The target is L-rhamnose mutarotase from Microbacteriaceae, and the binder is an antibody Fv.

Target sequence: MGTGGQRVCFQVRVRPELLDEYRRAHEAVWPAMLREIEASGRRNYTLFLAEDGLLIGYYEADSPEASARYLAESAVAAEWEAAMGRFFLSVDGRADQDAPHLNEVFNLADQLATSSPTTAEHSAHIVGISAT

Starting antibody, heavy-chain and light-chain variable domains: VH: EVQLVESGGGLVQPGGSLRLSCAASGFSISNYRMHWVRQAPGKGLEWVASINPYDGSTSYADSVKGRFTISADTSKNTAYLQMNSLRAEDTAVYYCARERYSYFFFFPFFGLRFDYWGQGTLVTVSS VL: DIQMTQSPSSLSASVGDRVTITCRASQSVGRMLAWYQQKPGKAPKLLIYSAAKLYSGVPSRFSGSRSGTDFTLTISSLQPEDFATYYCQQNWDTPFTFGQGTKVEIK

A model of the two together, with the target as the first chain:
């Protein structure tokens, strides 16, 4: 019922001693990497960084699986991943080993859409805004 | 300590049924996709089925579709494989495995792999 | 289904040897390929994921590489504990198919 496909949220830990360097690295992400993120179908791709190094990432995609497949083929994504890998904490230096999967528990637009008595007509107007 | 313990294997006649269990400890299965992988005696590994215990979504190998059902009970931290209409070619050690996502800052779902496996339970389908 | 063709099916080697195992996918799987080690009577253990990334606790003598649909597992200096069967697995799409395995034996 919501617009813009599926919502994805993830978490990782940035090494606390590298927080300032991590922020600086994202002030001007490589233009080629920006284009690969867009081409992979990820929208509203946003990173939030807490003072203790917790990084929360969010994006929307019609198919997160198709997006992952696109990036798995991308040489630019592989180079960026290699450049960024040193920033993250994990068991044995691998940041992704301990992060739990995050499940969505609430979305406002979804609940507003299901509570409308004329949902079909209302949803058509809402969907038109997203330009599927 | 992460552990996966399979149970429920045994000897069964063709056409029979068995239910396998995979009891997990050291983590919550609601946060991980769970898989069954089998290995016939002296043969290689064959992926069988997967489930996301949070939303209940499932996938199956063609060789077992319609006969096997994967399920999960998050309150018991256990995944299950219901095997019906068993055939001789289903004879194998059945492993459960935990799927781990790679979350390389921009790439959740990248680097999918099975990081923990149980020790397996033997299913023998024989007259 | 994506077929994974592993080569060789078996090999004999001595401690200290460099060992190379290859795996070919029937279509592109990007970097979505993992390698596992299995010893007799034991469950598989993850070695490599994402074609080339070492799993936690895996010795640095193990490495993986990709050239298109061809993937290689290399053991730079074989140790006594490395005698086992090795499997590749594609993680691109269900069914998540494995190669048929490569048995590494003591010469």
């Amino acid at each position: 019922m919501g617009t813009g496909g599926q919502r994805v949220c993830f978490q990782v830990r940035v090494r606390p001693e590298l927080l300032d360097e991590y922020r600086r690295a994202h002030e001007a992400v490589w233009p080629a990497m920006l284009r690969e993120i867009e081409a992979s179908g990820r929208r509203n791709y946003t990173l939030f960084l807490a003072e203790d190094g917790l990084l929360i990432g969010y994006y929307e995609a019609d198919s997160p699986e198709a997006s992952a497949r696109y990036l798995a083929e991308s040489a630019v994504a592989a180079e960026w991943e290699a450049a960024m890998g040193r920033f993250f904490l994990s068991v044995d230096g691998r940041a992704d080993q301990d992060a739990p999967h995050l499940n969505e528990v609430f979305n406002l637009a979804d609940q507003l859409a299901t509570s409308s008595p004329t949902t079909a007509e209302h949803s058509a107007h809402i969907v038109g805004i997203s330009a599927t | 300590e992460v552990q996966l313990v399979e149970s429920g294997g045994g000897l069964v006649q063709p056409g029979g049924s068995l239910r396998l269990s995979c009891a997990a400890s050291g983590f919550s299965i609601s946060n991980y996709r769970m898989h069954w992988v089998r290995q016939a005696p002296g043969k290689g590994l064959e992926w069988v089925a997967s489930i996301n215990p949070y939303d209940g979504s499932t996938s199956y190998a063609d060789s077992v579709k319609g006969r096997f059902t994967i399920s999960a009970d998050t309150s018991k931290n256990t995944a299950y494989l219901q095997m019906n209409s068993l055939r001789a070619e289903d004879t194998a050690v059945y492993y459960c495995a935990r799927e781990r996502y790679s979350y390389f800052f921009f790439f959740p779902f990248f680097g999918l792999r099975f990081d923990y496996w149980g020790q397996g339970t033997l299913v023998t389908v024989s007259s | 289904d994506i077929q994974m063709t592993q080569s060789p099916s078996s090999l004999s080697a001595s401690v200290g040897d460099r060992v190379t195992i290859t795996c070919r996918a029937s279509q592109s799987v990007g970097r979505m390929l993992a390698w596992y080690q299995q010893k007799p009577g034991k469950a598989p253990k993850l070695l490599i994921y994402s074609a080339a990334k070492l799993y936690s606790g895996v010795p640095s003598r193990f490495s993986g590489s990709r050239s298109g649909t061809d993937f290689t597992l290399t053991i730079s200096s074989l140790q006594p504990e490395d005698f086992a069967t090795y499997y590749c697995q594609q993680n691109w799409d269900t069914p998540f198919t494995f190669g048929q395995g490569t048995k590494v034996e003591i010469k």

Every structure and every effect on binding described here was computed, not measured; residues are numbered sequentially along each chain.

## Heavy-chain Y101F

The starting design was the first parent sequence, and this mutation changed a tyrosine in its CDR-H3. The mutant was less likely to bind, by the model. Y101 had only grazed the target's H101, and F101 could not be placed reliably. Phenylalanine keeps the ring and loses the hydroxyl, so that polar group may have mattered, though so light a contact does not show how. The parent sequence was kept.

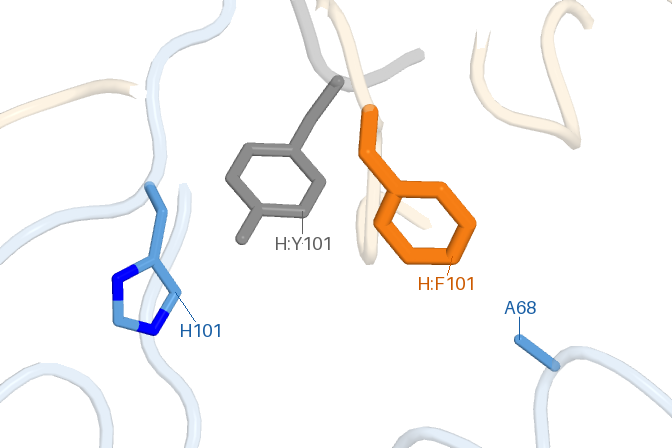
Heavy-chain Y101F, with the old side chain in gray, the new one in orange, and the target's A68 and H101 in blue. In every panel, a dashed line is a polar contact in that particular model; the text goes by what most predictions agree on, which may be fewer bonds.

## Heavy-chain Y103R with light-chain S56T

One mutation fell in CDR-H3, the other in CDR-L2. The calculation disfavored the pair. Y103 had packed against the target's F10 and hydrogen-bonded to H101, while S56 had hydrogen-bonded to D92; neither replacement settled into a trustworthy position. Threonine keeps serine's hydroxyl, so losing the aromatic ring at 103 was perhaps the bigger change, but this mutant cannot separate the two. The parent sequence stood.

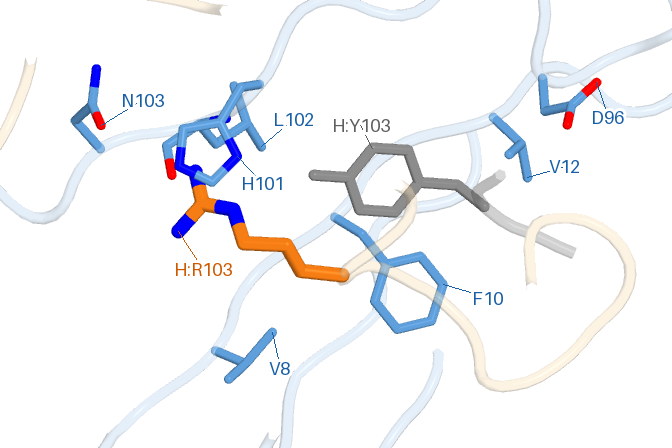
Heavy-chain Y103R laid onto the earlier design's pose, with target residues V8, F10, V12, D96, H101, L102 and N103.

## Heavy-chain R100V/Y101G

These neighbors both sit in CDR-H3. Together the mutations were predicted to be harmful. The side chain of R100 had hydrogen-bonded to the target's backbone at D96, Q97 and A99 and had packed on Q97 and D98; Y101 had brushed H101. The model gave no dependable placement for V100 or G101. Valine's side chain cannot form hydrogen bonds, which probably contributed, but the shares of the two mutations remain unknown. The parent sequence did not change.

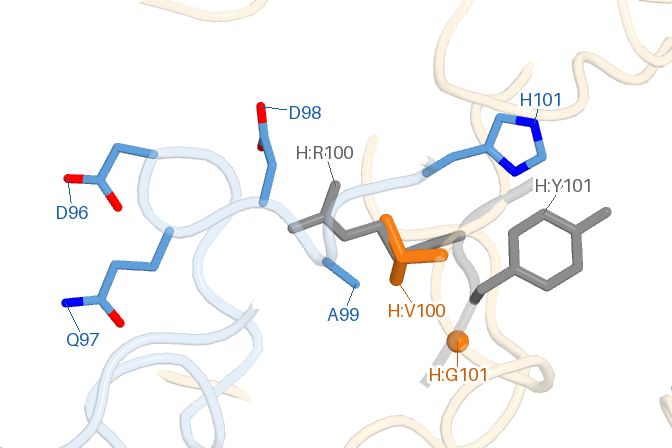
Heavy-chain R100V/Y101G, with target residues D96, Q97, D98, A99 and H101.

## Light-chain S28L

This mutation replaced a small polar residue of CDR-L1 with a greasy one. It was strongly disfavored by the calculation. S28 had hydrogen-bonded to the target's E73, and L28 had no well-defined position. Leucine cannot return that hydrogen bond and offers an acidic residue only hydrocarbon, a likely reason for the large loss. The parent sequence was retained.

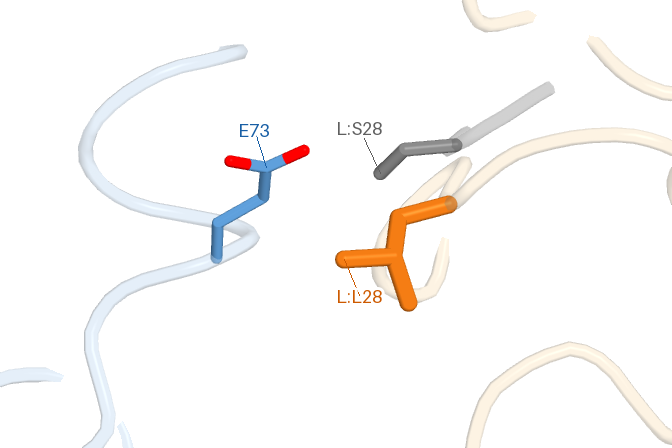
Light-chain S28L, with target residue E73.

## Heavy-chain F105G

Here a CDR-H3 phenylalanine was cut back to glycine. The mutant was more likely to bind, by the model, and became the new parent sequence. F105 had packed on the target's W80, and its backbone had hydrogen-bonded to Y45. G105 only skimmed F10, Y45 and F88. Elsewhere, R100 lost its hydrogen bond to the backbone of A99, and F110 lost its packing on E81. The listed contacts therefore do not explain the gain; glycine's flexibility may have let the loop settle better.

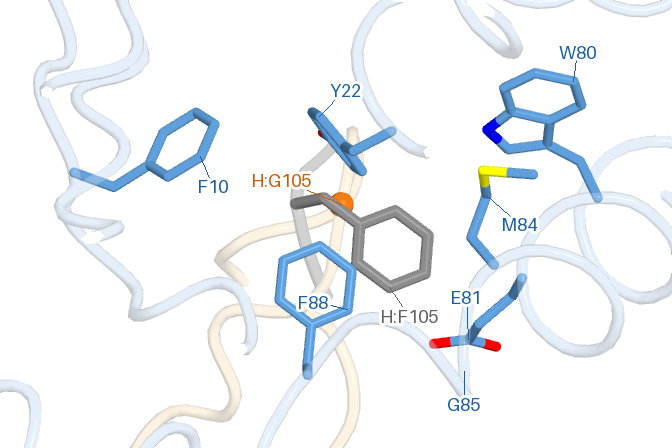
Heavy-chain F105G, with target residues F10, Y22, W80, E81, M84, G85 and F88.

## Heavy-chain Y101V with light-chain W92Y

The first mutation was in CDR-H3, the second in CDR-L3. The pair was predicted to be very harmful. Y101 had made slight contact with the target's H101. W92 had packed on R69 and E73, with a backbone hydrogen bond to R69. Neither new residue was confidently positioned. Both mutations shrink an aromatic side chain or remove it, so lost surface may be to blame, without showing which mattered more. The parent sequence carried on unaltered.

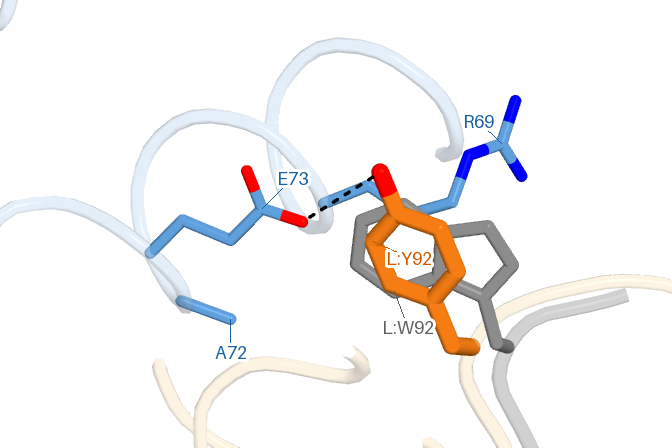
Light-chain W92Y, with target residues R69, A72 and E73.

## Heavy-chain R100H

This mutation exchanged one basic CDR-H3 residue for another. The mutant was much less likely to bind, by the model. In the parent sequence, the R100 side chain hydrogen-bonded to the backbone of the target's Q97 and packed on Q97 and D98; H100 had no reliable placement. Histidine is shorter and usually carries less positive charge, so it may not have replaced arginine's reach or its attraction to acidic D98. The parent sequence was unchanged.

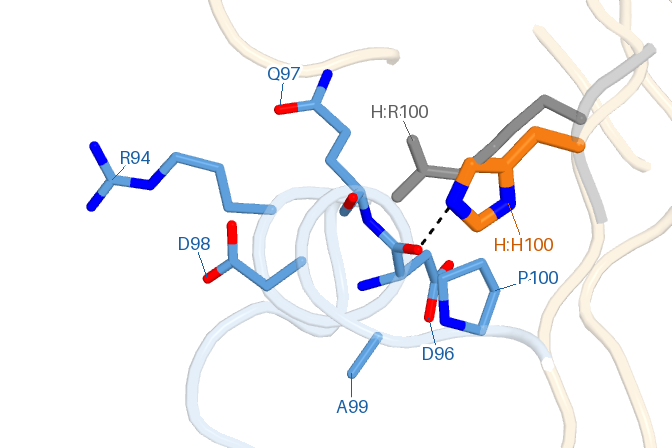
Heavy-chain R100H, with target residues R94, D96, Q97, D98, A99 and P100.

## Heavy-chain F106V with light-chain D93P

These mutations lay in CDR-H3 and CDR-L3. Their combination was heavily disfavored by the calculation. F106 had packed among the target's H26, I37, Y45, L47 and W80, with a backbone hydrogen bond to Y45. D93 had packed on R69 and formed a salt bridge with it. The new side chains could not be located with confidence. Valine is smaller and proline is uncharged, so either change could plausibly have cost binding. The parent sequence remained.

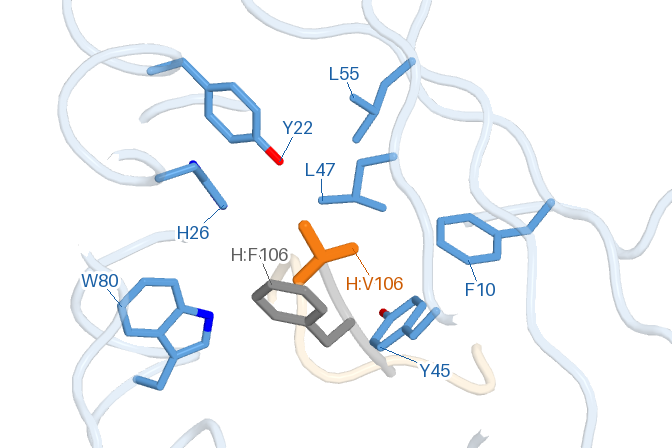
Heavy-chain F106V, with target residues F10, Y22, H26, Y45, L47, L55 and W80.

## Heavy-chain N31S/F104G

One mutation was in CDR-H1 and one in CDR-H3. Together they were predicted to be helpful, and both passed into the new parent sequence. N31 had hydrogen-bonded to the target's N103; S31 instead packed on P100 and shared a backbone-to-backbone hydrogen bond with H101. F104 had packed on F88, whereas G104 merely grazed E81. The new bond at S31 may have helped, but the gain cannot be assigned to either mutation.

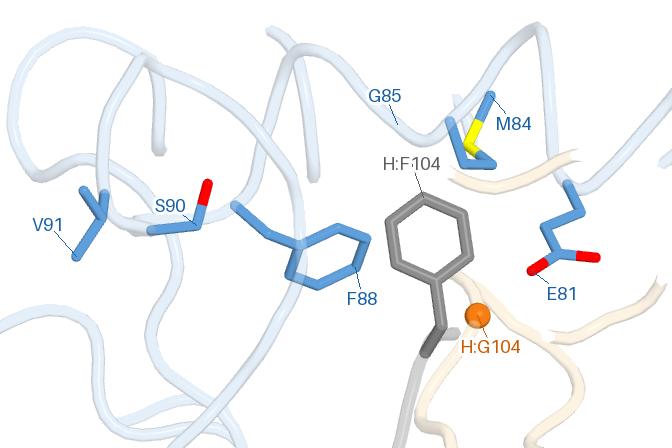
Heavy-chain F104G, with target residues E81, M84, G85, F88, S90 and V91.

## Heavy-chain Y54S/Y103S

Two tyrosines, in CDR-H2 and CDR-H3, became serines. The mutant was less likely to bind, by the model. Y54 had packed on the target's N103 and hydrogen-bonded to the backbone of E104; S54 barely met N103. Y103 no longer had a steady contact in the parent sequence, and S103 lightly touched V8, F10, R42 and Y59. The S31 backbone bond to H101 also disappeared. Serine's small size probably cost the contacts at 54, though the two mutations were not separated. The parent sequence held.

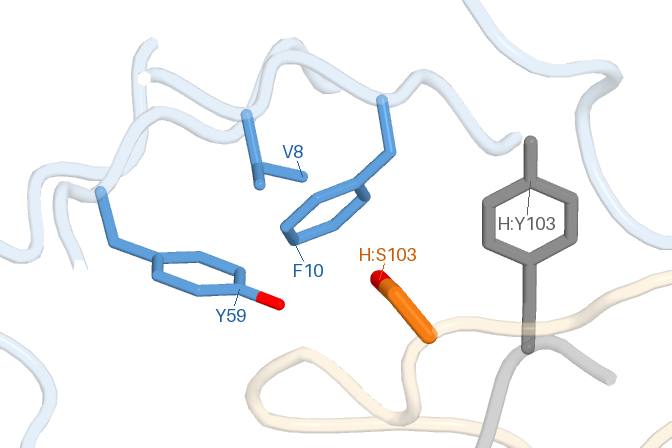
Heavy-chain Y103S, with the old binder laid onto the new pose and target residues V8, F10 and Y59.

## Light-chain W92F/D93L

These adjacent mutations altered CDR-L3. They were predicted to be very harmful as a pair. W92 had packed on the target's R69 and E73 and hydrogen-bonded to R69 through its backbone, while D93 had packed on R69 and formed a salt bridge with it. Neither F92 nor L93 had a dependable pose. Leucine has no charge to pair with arginine, a probable part of the loss. The parent sequence was kept.

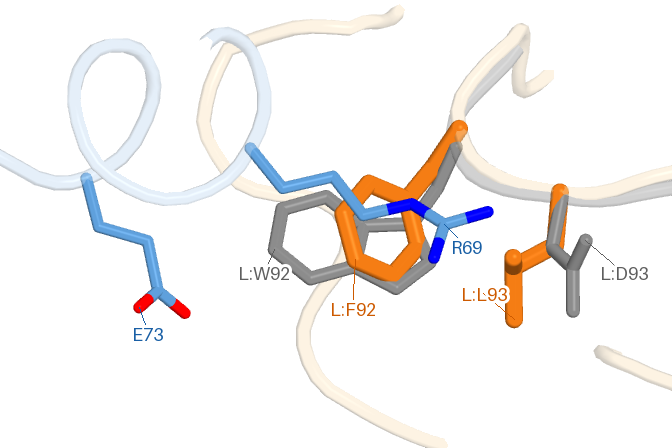
Light-chain W92F/D93L laid onto the earlier design's pose, with target residues R69 and E73.

## Heavy-chain Y103R/F107Y

Both mutations were in CDR-H3. The calculation disfavored them by a wide margin. Y103 had lacked a steady target contact, and F107 had only skimmed the target's Y45. R103 and Y107 were not placed with any certainty, so the contacts do not explain the size of the loss. The parent sequence was left as it was.

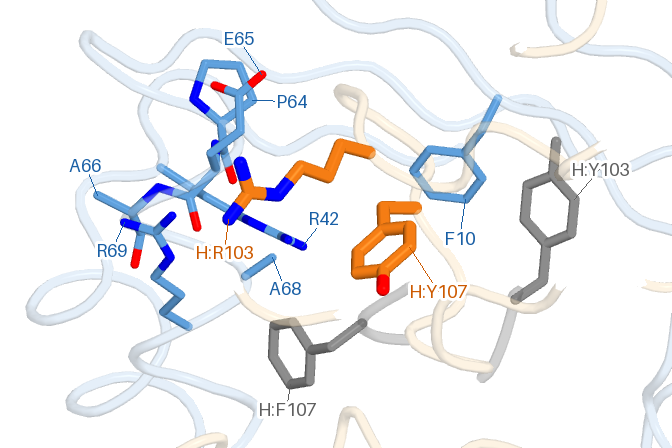
Heavy-chain Y103R/F107Y laid onto the earlier design's pose, with target residues F10, R42, P64, E65, A66, A68 and R69.

## Heavy-chain Y32F/Y103E

This mutant changed tyrosines in CDR-H1 and CDR-H3. It was favored by the calculation and replaced the parent sequence. Y32 had packed on the target's P100; F32 only brushed D98 and P100. From having no steady contact, position 103 now packed on F10, Y59 and H101, hydrogen-bonded to Y59 and H101, and formed a salt bridge with R42. The backbone of G105 gained a hydrogen bond to E81, while S31 lost its bond to H101. The opposite charges of E103 and R42 are a likely source of the gain, though Y32F came along untested on its own.

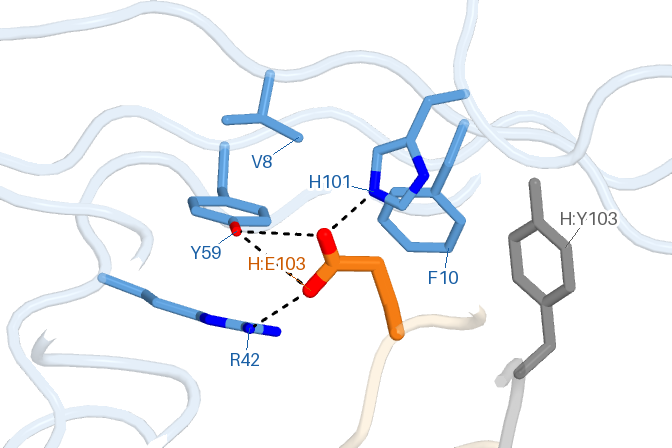
Heavy-chain Y103E, with the old binder laid onto the new pose and target residues V8, F10, R42, Y59 and H101.

## Heavy-chain P108L

A CDR-H3 proline became leucine. The mutation was predicted to be harmful. P108 had packed on the target's G85 and F88; L108 kept only F88, and the whole pose shifted. The G105 backbone bond moved from E81 to Y45, F107 lost its packing on L47, and F109 lost F88. Leucine is more flexible than proline, which may have loosened the loop. The parent sequence was retained.

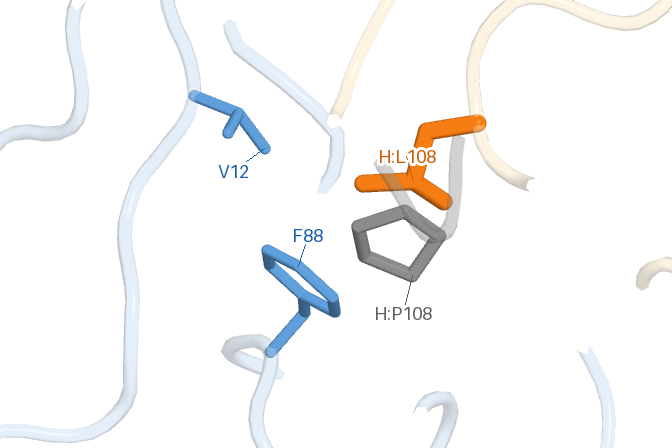
Heavy-chain P108L, with the old binder laid onto the new pose and target residues V12 and F88.

## Heavy-chain F32Y/D55L

These mutations were in CDR-H1 and CDR-H2. The mutant was far less likely to bind, by the model. Y32 hydrogen-bonded to the target's D98 and packed on P100, more than F32 had done. L55, replacing a residue without steady contact, just touched Q6, P64 and E65. The pose shifted: Y54 left N103 and E104 for H101, and S30 lost its backbone bond to N103. New contacts from F107 to W80 and from light-chain R31 to the backbone of S74 did not compensate. Exposed, greasy L55 may have been unfavorable, but the pair leaves this open. The parent sequence was not replaced.

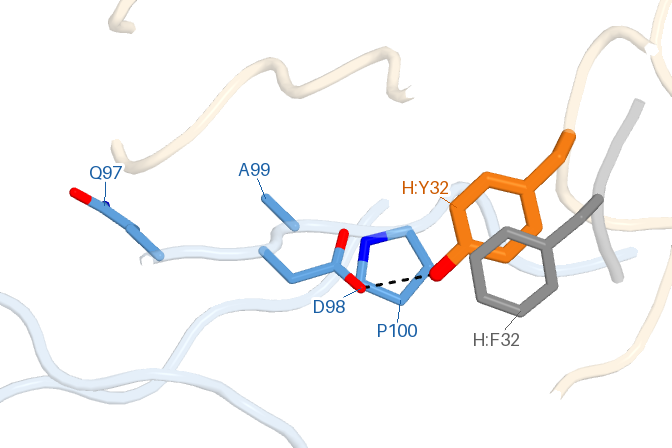
Heavy-chain F32Y, with target residues Q97, D98, A99 and P100.

## Heavy-chain Y101V

This mutation put valine alone at a CDR-H3 position. It was strongly disfavored by the calculation. Y101 had packed on the target's H101, and V101 still did, but F109 lost its packing on F88. Valine lacks both the ring and the hydroxyl, so it probably made a poorer partner for H101. The parent sequence was kept.

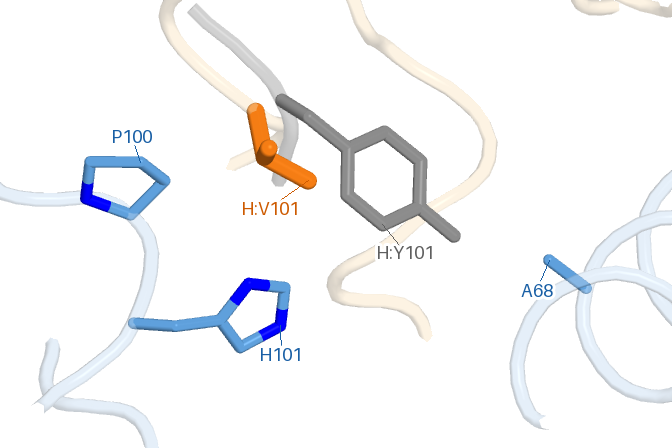
Heavy-chain Y101V, with target residues A68, P100 and H101.

## What this target wants from a binder

The overall best was the mutant that introduced Y32F/Y103E, which also carried N31S, F104G and F105G. It was predicted to bind far better than the starting design, through an interface modelled with moderate confidence.

Final design, heavy-chain and light-chain variable domains: VH: EVQLVESGGGLVQPGGSLRLSCAASGFSISSFRMHWVRQAPGKGLEWVASINPYDGSTSYADSVKGRFTISADTSKNTAYLQMNSLRAEDTAVYYCARERYSEGGFFPFFGLRFDYWGQGTLVTVSS VL: DIQMTQSPSSLSASVGDRVTITCRASQSVGRMLAWYQQKPGKAPKLLIYSAAKLYSGVPSRFSGSRSGTDFTLTISSLQPEDFATYYCQQNWDTPFTFGQGTKVEIK

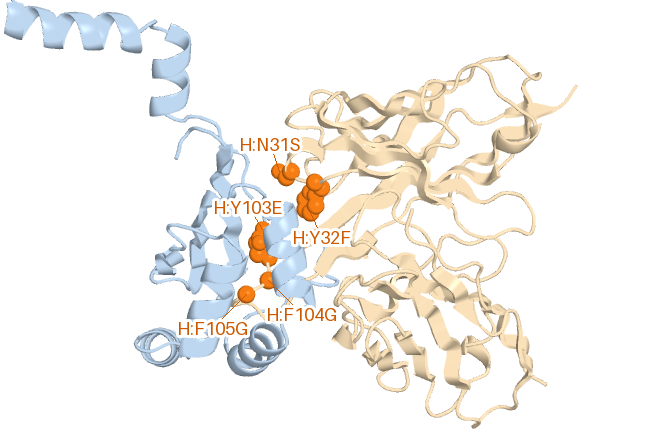
The whole final complex, with the target in pale blue, the binder in pale orange, and the side chains that differ from the start as orange spheres.

The predictions favor a heavy-chain CDR-H3 that combines anchors with small residues. Position 100 wants arginine beside Q97 and D98, and 101 wants tyrosine, since even phenylalanine did worse. An acidic residue at 103 suits R42; arginine there appeared in two losing pairs. Glycine is favored at 105, and perhaps at 104, where it came with N31S. Phenylalanine at 106 fills the pocket around I37, Y45, L47 and W80, and proline at 108 is preferred to leucine. In CDR-H2, Y54 appears useful against N103 and E104.

On the light chain, position 28 wants a small polar residue near E73. W92 and D93 appear to serve R69 through aromatic surface and negative charge, though they were changed only in combinations.

The predictions advise against greasy residues facing E73, loss of charge beside R69, and trimming Y101. The best choice at heavy-chain position 32 remains unsettled, because both of its changes came with another mutation.